The surface this nanobody covers takes in a helix, several strands and the neighboring loops of a nuclear transport factor 2 family protein from Flavobacterium. It mixes hydrophobic side chains with charges of both signs.

The target's sequence: MKIKTVCADKMILQSISESSVKGNKLSNESAAEFYKSIATIPSTMKFQEKILSYNIQIDGTMAHVWTPYEFYLNDKLSHTGVNTFTLFKEKDSWKIIYLIDTRRK

The starting nanobody, numbered sequentially rather than by an antibody scheme: QVQLVESGGGLVQAGGSLRLSCAASRSLHNPDEMGWYRQAPGKQRELVADIDKDGNTVYADSVKGRFTIARDNAKNTAYLQMNSLKPEDTAVYYCNAELSYLLGVYLWGQGTQVTVSS

This is the structural model for those sequences.
Amino acid sequence: MKIKTVCADKMILQSISESSVKGNKLSNESAAEFYKSIATIPSTMKFQEKILSYNIQIDGTMAHVWTPYEFYLNDKLSHTGVNTFTLFKEKDSWKIIYLIDTRRK
Amino acid sequence: QVQLVESGGGLVQAGGSLRLSCAASRSLHNPDEMGWYRQAPGKQRELVADIDKDGNTVYADSVKGRFTIARDNAKNTAYLQMNSLKPEDTAVYYCNAELSYLLGVYLWGQGTQVTVSS
Repeated sequence: MKIKTVCADKMILQSISESSVKGNKLSNESAAEFYKSIATIPSTMKFQEKILSYNIQIDGTMAHVWTPYEFYLNDKLSHTGVNTFTLFKEKDSWKIIYLIDTRRK
Repeated sequence: QVQLVESGGGLVQAGGSLRLSCAASRSLHNPDEMGWYRQAPGKQRELVADIDKDGNTVYADSVKGRFTIARDNAKNTAYLQMNSLKPEDTAVYYCNAELSYLLGVYLWGQGTQVTVSS
């Protein structure tokens, strides 16, 4: 499944990074910029996200998902945090309309 | 394969200046951050300067007022202007680029030596 098929066209993307070196930062990224960034990742780089748990709340055509995670880069733990997704049910499919995560090392 | 290439290092007398450059070996798409770290023998690697794609900067206290980071977003290149160099600035300087905050993917250069003689 390609990431674009589960994301709304105007999905809002944000990330909170916590760093003792650089400070804490809230960042915004457009879906288009995110897709372009993925395309430039070297094909030899291995990454994996391990979802530790799911908490899902549904109200009609809206869903909210809270997922603590661990992210591995080349089989080594890179960072941890929580993903939060807000989804909208469009016809017969759920689309992500908002994603914000936290990440810390 | 994509790599970061540092240039501009070398030997310089105290009080002198150097300009470091860091460019991708092939085009990157507008990294979210680019920055410089340094590591002296027997010491941990430390942040020197960082700049995001909007031009916001962070500097280590030890280099404020002497070093300036800039980036050329069209070329995906970062520059570190180092003025009033001191022997304590002697280190290997590493370029870093964060491709996307959401992915947390980083690239590191191989480093360039800066030696400041007294």

All structures here are predictions, and each verdict on binding comes from scoring their interfaces, not from experiment. Every round mutates the working design, the best binder so far.

## Round 1: Positions 29 and 106

Changing histidine 29 to threonine in CDR1 and tyrosine 106 to glutamate in CDR3 gives a design that is superior by the score. Thr29 gives up histidine's hydrogen bond to target Glu33 and rests against target Lys36 and Thr40. Where Tyr106 only grazed the surface, Glu106 forms a salt bridge with target Lys105. Either mutation could be responsible, and both enter the working design.

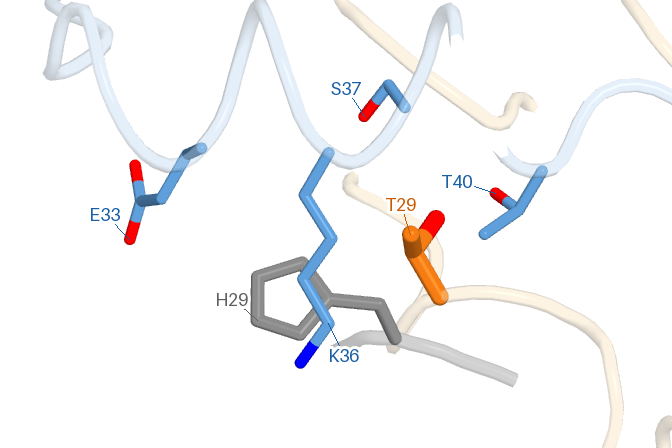
Histidine 29 (gray) to threonine (orange), with target Glu33, Lys36, Ser37 and Thr40 in blue. The close-ups each come from a single predicted structure, whose polar contacts are dashed; a bond that most other predictions lack is treated as absent in the text.

## Round 2: Positions 33 and 104

Glutamate 33 to serine in CDR1, with glycine 104 to serine in CDR3, is inferior by the score. Ser104 gains contacts with target His79 and Arg103, but binder position 33 trades salt bridges to target Lys22 and Lys25 for a hydrogen bond to Lys22. The lost charge pairing may outweigh the gain.

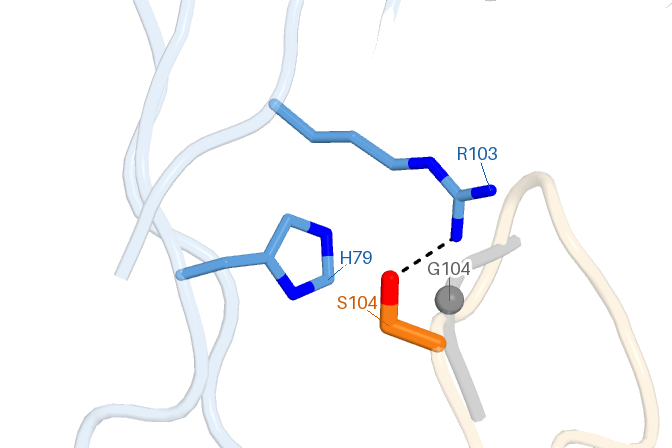
Glycine 104 to serine, beside target His79 and Arg103.

## Round 3: Position 102

Mutating leucine 102 to arginine in CDR3 proves inferior by the score. Arginine keeps leucine's contacts with target Leu13 and Phe34 and adds salt bridges to target Glu29 and Asp101. These may not repay the cost of placing a charge among hydrophobic neighbors.

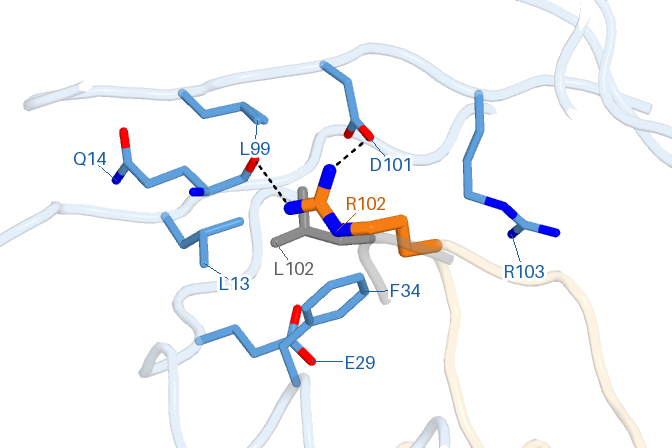
Leucine 102 to arginine, with target Leu13, Glu29, Phe34 and Asp101.

## Round 4: Positions 50 and 102

With aspartate 50 to glutamate in CDR2 and leucine 102 to glutamate, the design is far inferior by the score. The original residues supplied a salt bridge to target Lys22 and hydrophobic contact with target Leu13 and Phe34, respectively. The mutant cannot be placed reliably on the target, so there are no new contacts to interpret.

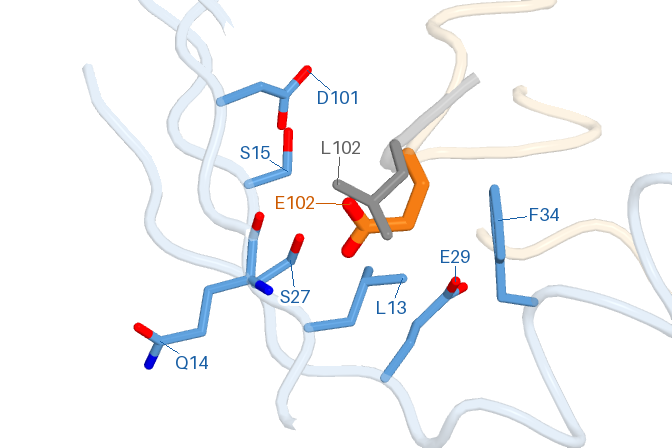
Leucine 102 to glutamate, with target Leu13, Glu29, Phe34 and Asp101.

## Round 5: Positions 98 and 100

Two CDR3 mutations, glutamate 98 to aspartate and serine 100 to glutamate, are together inferior by the score. The nanobody adopts a different pose. Asp98 pairs with target Lys22 and Lys105 instead of Arg103, while Glu100 abandons serine's hydrogen bond to target Glu29 for target Ser17, Arg103 and Lys105. New salt bridges evidently do not guarantee an improvement.

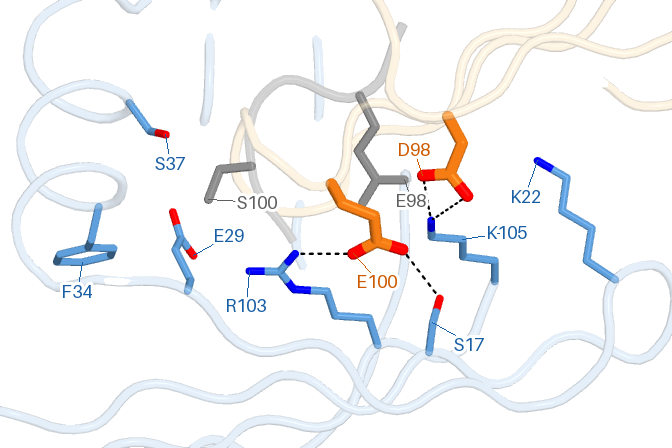
Serine 100 to glutamate and glutamate 98 to aspartate, with target Lys22, Glu29, Arg103 and Lys105.

## Round 6: Positions 99 and 102

Leucine 99 to aspartate and leucine 102 to phenylalanine, both in CDR3, leave the design inferior by the score. Binder position 99 makes little contact before or after. Phe102 still meets target Phe34 but loses target Leu13, Ser15 and Glu29, suggesting that the rigid ring fits less well than leucine.

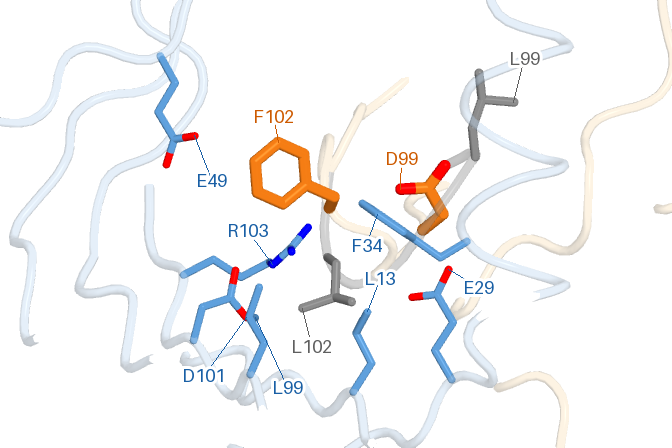
Leucine 102 to phenylalanine and leucine 99 to aspartate, with target Leu13, Phe34 and Arg103.

## Round 7: Positions 100 and 104

Pairing serine 100 to leucine with glycine 104 to aspartate is far inferior by the score. Leucine lacks the hydroxyl that bonded to target Glu29, and aspartate adds bulk and charge where glycine skimmed target Phe71, Ser78 and His79. No dependable arrangement emerges, leaving the cause uncertain.

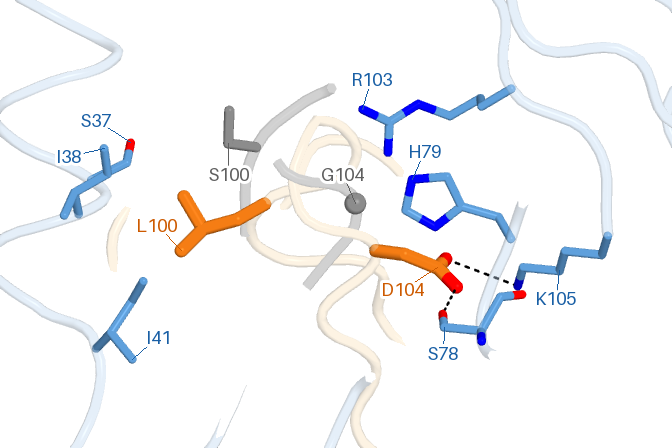
Glycine 104 to aspartate and serine 100 to leucine, with target Ser37, Ile41, Ser78 and His79.

## Round 8: Positions 32 and 99

Aspartate 32 to glutamate in CDR1, plus leucine 99 to isoleucine, is about level by the score. Ile99 engages target Ser37 and Ile41 more closely, but Glu32 remains near the like charge of target Glu29 and now approaches target Glu33 too. The effects may cancel, and neither mutation is kept.

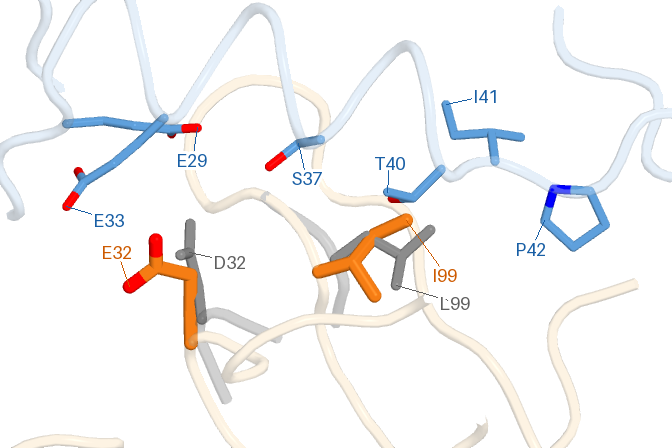
Leucine 99 to isoleucine and aspartate 32 to glutamate, with target Glu29, Glu33, Ser37 and Ile41.

## Round 9: Position 105

Valine 105 to isoleucine in CDR3 leaves the score essentially unchanged. The larger side chain keeps target Phe71 and exchanges target Met45 for Ile41 and Phe47. This hydrophobic patch seems to accept either residue, and valine stays.

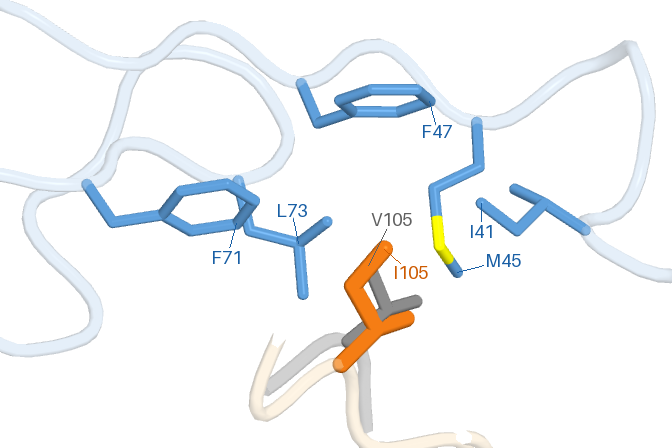
Valine 105 to isoleucine, among target Ile41, Met45, Phe47 and Phe71.

## Round 10: Position 104

On its own, glycine 104 to phenylalanine is inferior by the score. The ring lies against target His79 and Arg103, but binder Gln3 and Leu28 lose target Pro42, and binder Tyr101 loses its backbone hydrogen bond to target Ser15. Filling the space beside glycine may disturb how the nanobody sits.

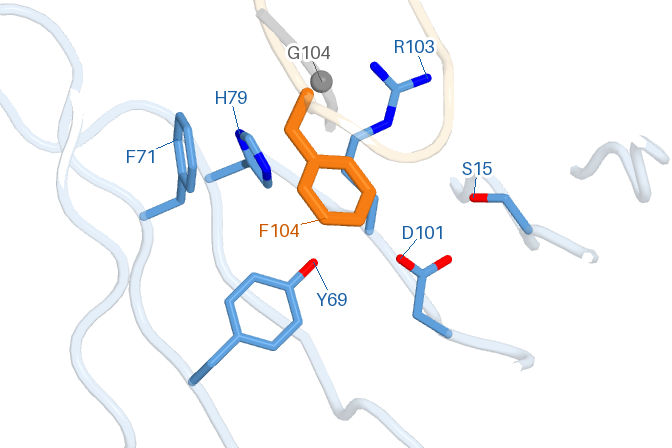
Glycine 104 to phenylalanine, with target Ser15, Phe71, His79 and Arg103.

## Round 11: Position 101

Switching tyrosine 101 to arginine in CDR3 roughly ties the working design by the score. The backbone hydrogen bond to target Arg103 survives, while contacts with target Ser15, Lys25, Ser27 and Glu29 disappear. New contacts from binder Tyr37 to target Val21 and Lys22 may compensate. Tyr101 is retained.

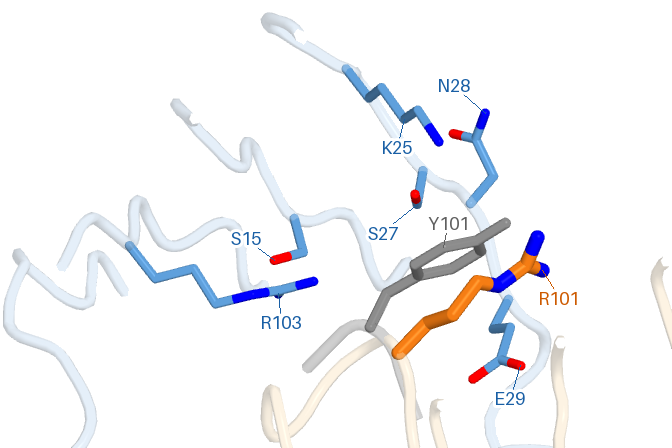
Tyrosine 101 to arginine, with target Ser15, Lys25, Ser27, Glu29 and Arg103.

## Round 12: Positions 29 and 100

Threonine 29 to serine and serine 100 to arginine come out inferior by the score. Ser29 loses threonine's hold on target Lys36 and Thr40, and Arg100 meets target Ser27 and Arg103 instead of Glu29. The nanobody shifts, perhaps to accommodate the long arginine.

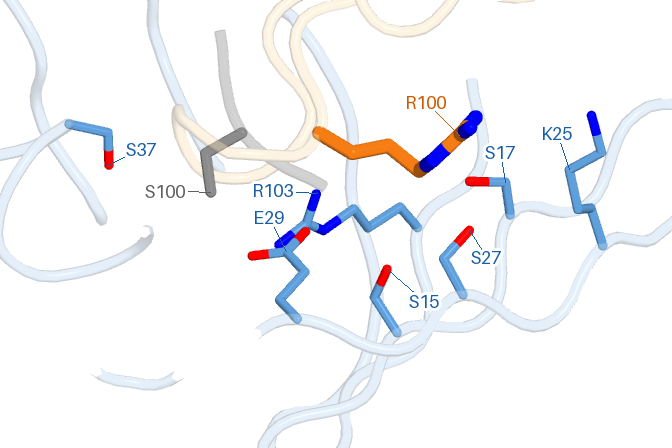
Serine 100 to arginine, with target Ser27, Glu29 and Arg103.

## Round 13: Positions 32 and 107

Aspartate 32 to arginine, with leucine 107 to phenylalanine in CDR3, is superior by the score. Reversing the charge turns a likely repulsion from target Glu29 into a salt bridge. Phe107 keeps leucine's contact with target Met45 and also reaches target Pro42. Both changes make chemical sense, though their contributions cannot be separated, and both join the working design.

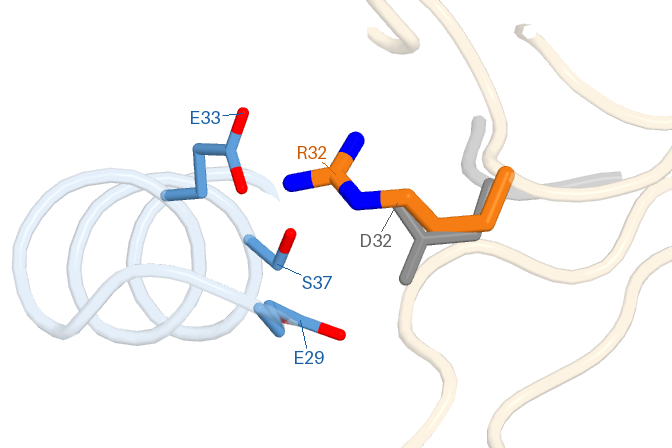
Aspartate 32 to arginine, with target Glu29, Glu33 and Ser37.

## Round 14: Positions 101 and 106

The combination of tyrosine 101 to phenylalanine and glutamate 106 to aspartate is inferior by the score. Asp106 preserves the salt bridge to target Lys105, but Phe101 lacks the backbone hydrogen bond to target Ser15, and binder Glu98 parts from target Arg103. Even conservative swaps can apparently unsettle neighboring contacts.

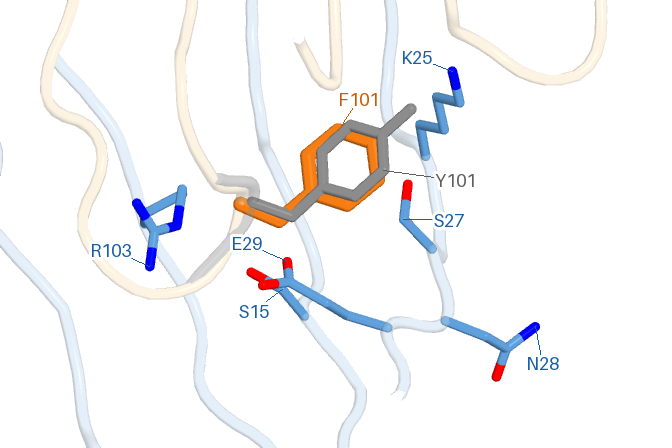
Tyrosine 101 to phenylalanine, with target Ser15, Ser27, Glu29 and Arg103.

## Round 15: Positions 100 and 106

Changing serine 100 to valine and glutamate 106 to leucine makes the design far inferior by the score. Val100 exchanges the hydrogen bond to target Glu29 for contact with target Ser37 and Ile41. Leu106 forfeits the salt bridge to target Lys105 and finds no lasting partner. Binder Tyr101 also loses backbone hydrogen bonds, so several polar losses may add up.

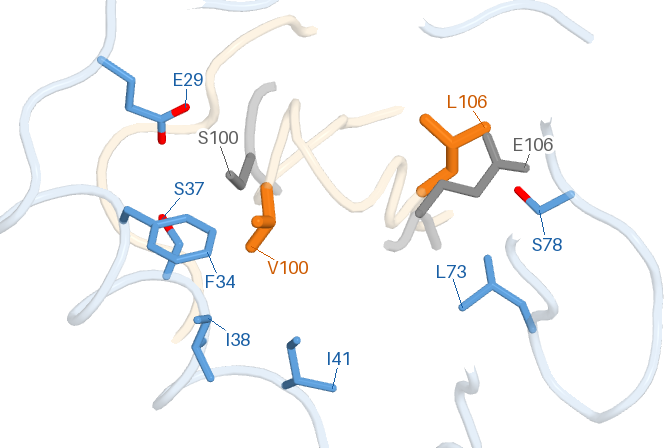
Serine 100 to valine and glutamate 106 to leucine, with target Glu29, Ser37, Ile41 and Leu73.

## Round 16: Positions 100 and 101

Serine 100 to arginine alongside tyrosine 101 to glutamine is far inferior by the score. Arg100 merely brushes target Glu29, serine's hydrogen-bond partner. Gln101 touches that residue but lacks tyrosine's backbone bonds to target Ser15, Glu29 and Arg103, which probably leaves the loop poorly anchored.

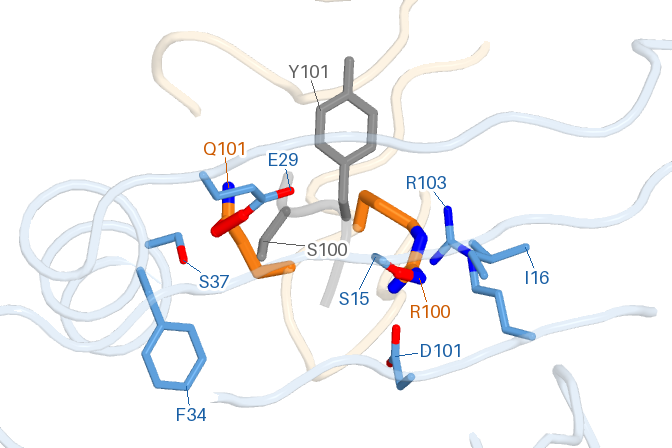
Tyrosine 101 to glutamine and serine 100 to arginine, with target Ser15, Glu29 and Arg103.

## Round 17: Position 105

A single mutation, valine 105 to glutamate, proves far inferior by the score. Valine nestled among target Met45, Phe47, Phe71 and Leu73, whereas glutamate keeps only Leu73 and the pose moves. Since isoleucine was tolerated, the likely problem is a charge in a hydrophobic patch.

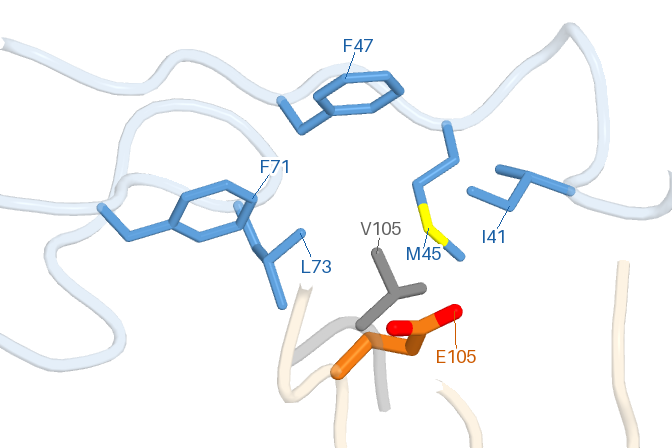
Valine 105 to glutamate, with target Met45, Phe47, Phe71 and Leu73.

## Round 18: Position 100

Mutating serine 100 to threonine yields a design that is superior by the score. The hydrogen bond to target Glu29 gives way to packing against target Phe34, and binder Ser27 and Thr29 gain backbone hydrogen bonds to target Thr40 and Ser37, respectively. The added methyl group may help seat the nanobody against the helix with little extra bulk. Thr100 is carried forward.

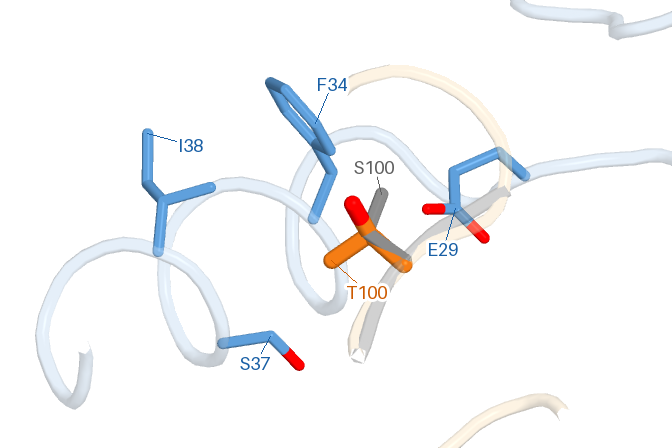
Serine 100 to threonine, with target Glu29, Phe34, Ser37 and Ile38.

## Round 19: Position 102

Leucine 102 to arginine, now in the updated working design, is far inferior by the score. Arginine forms salt bridges with target Glu49 and Asp101 but gives up target Leu13 and Leu99, while binder Thr100 loses target Phe34. As before, charge pairing seems a poor substitute for leucine's hydrophobic fit.

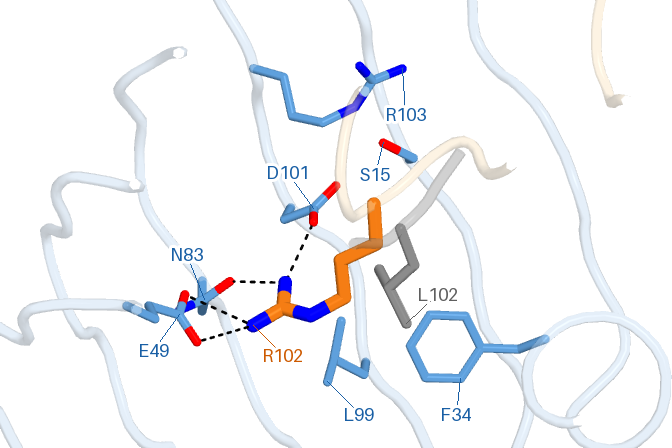
Leucine 102 to arginine, with target Phe34, Glu49, Leu99 and Asp101.

## What this target wants

The best design is that of round 18, carrying Thr29, Arg32, Thr100, Glu106 and Phe107. It is far superior to the start by the score, although its interface is predicted with only moderate confidence.

Its sequence: QVQLVESGGGLVQAGGSLRLSCAASRSLTNPREMGWYRQAPGKQRELVADIDKDGNTVYADSVKGRFTIARDNAKNTAYLQMNSLKPEDTAVYYCNAELTYLLGVEFWGQGTQVTVSS

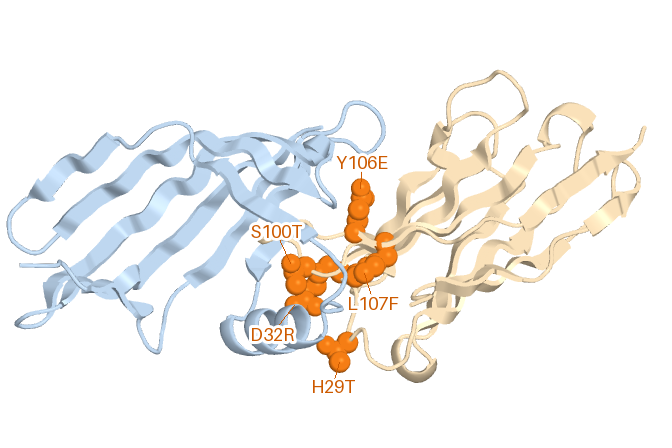
The final complex, with the target in pale blue, the binder in pale orange and the mutated side chains as orange spheres.

The predictions favor a hydrophobic center supplied by CDR3. Binder Leu102 meets target Leu13 and Phe34, binder Leu103 and Val105 cover target Phe47 and Phe71, and binder Phe107 lies against target Pro42 and Met45. Among the residues tried, leucine does best at 102, threonine at 100 and glycine at 104, while 105 accepts valine or isoleucine. Binder Tyr101 contributes backbone hydrogen bonds, though arginine scores similarly there.

Around that center, the favored design matches charges. Binder Glu33, Asp50 and Asp52 face target Lys22 and Lys25, binder Glu98 and Glu106 pair with target Arg103 and Lys105, and binder Arg32 answers target Glu29.

The predictions argue against charge at binder positions 102 and 105, bulk at 104 and, on the evidence of paired mutations only, long side chains at 100. They give little reason to pursue an extra salt bridge at the expense of hydrophobic packing.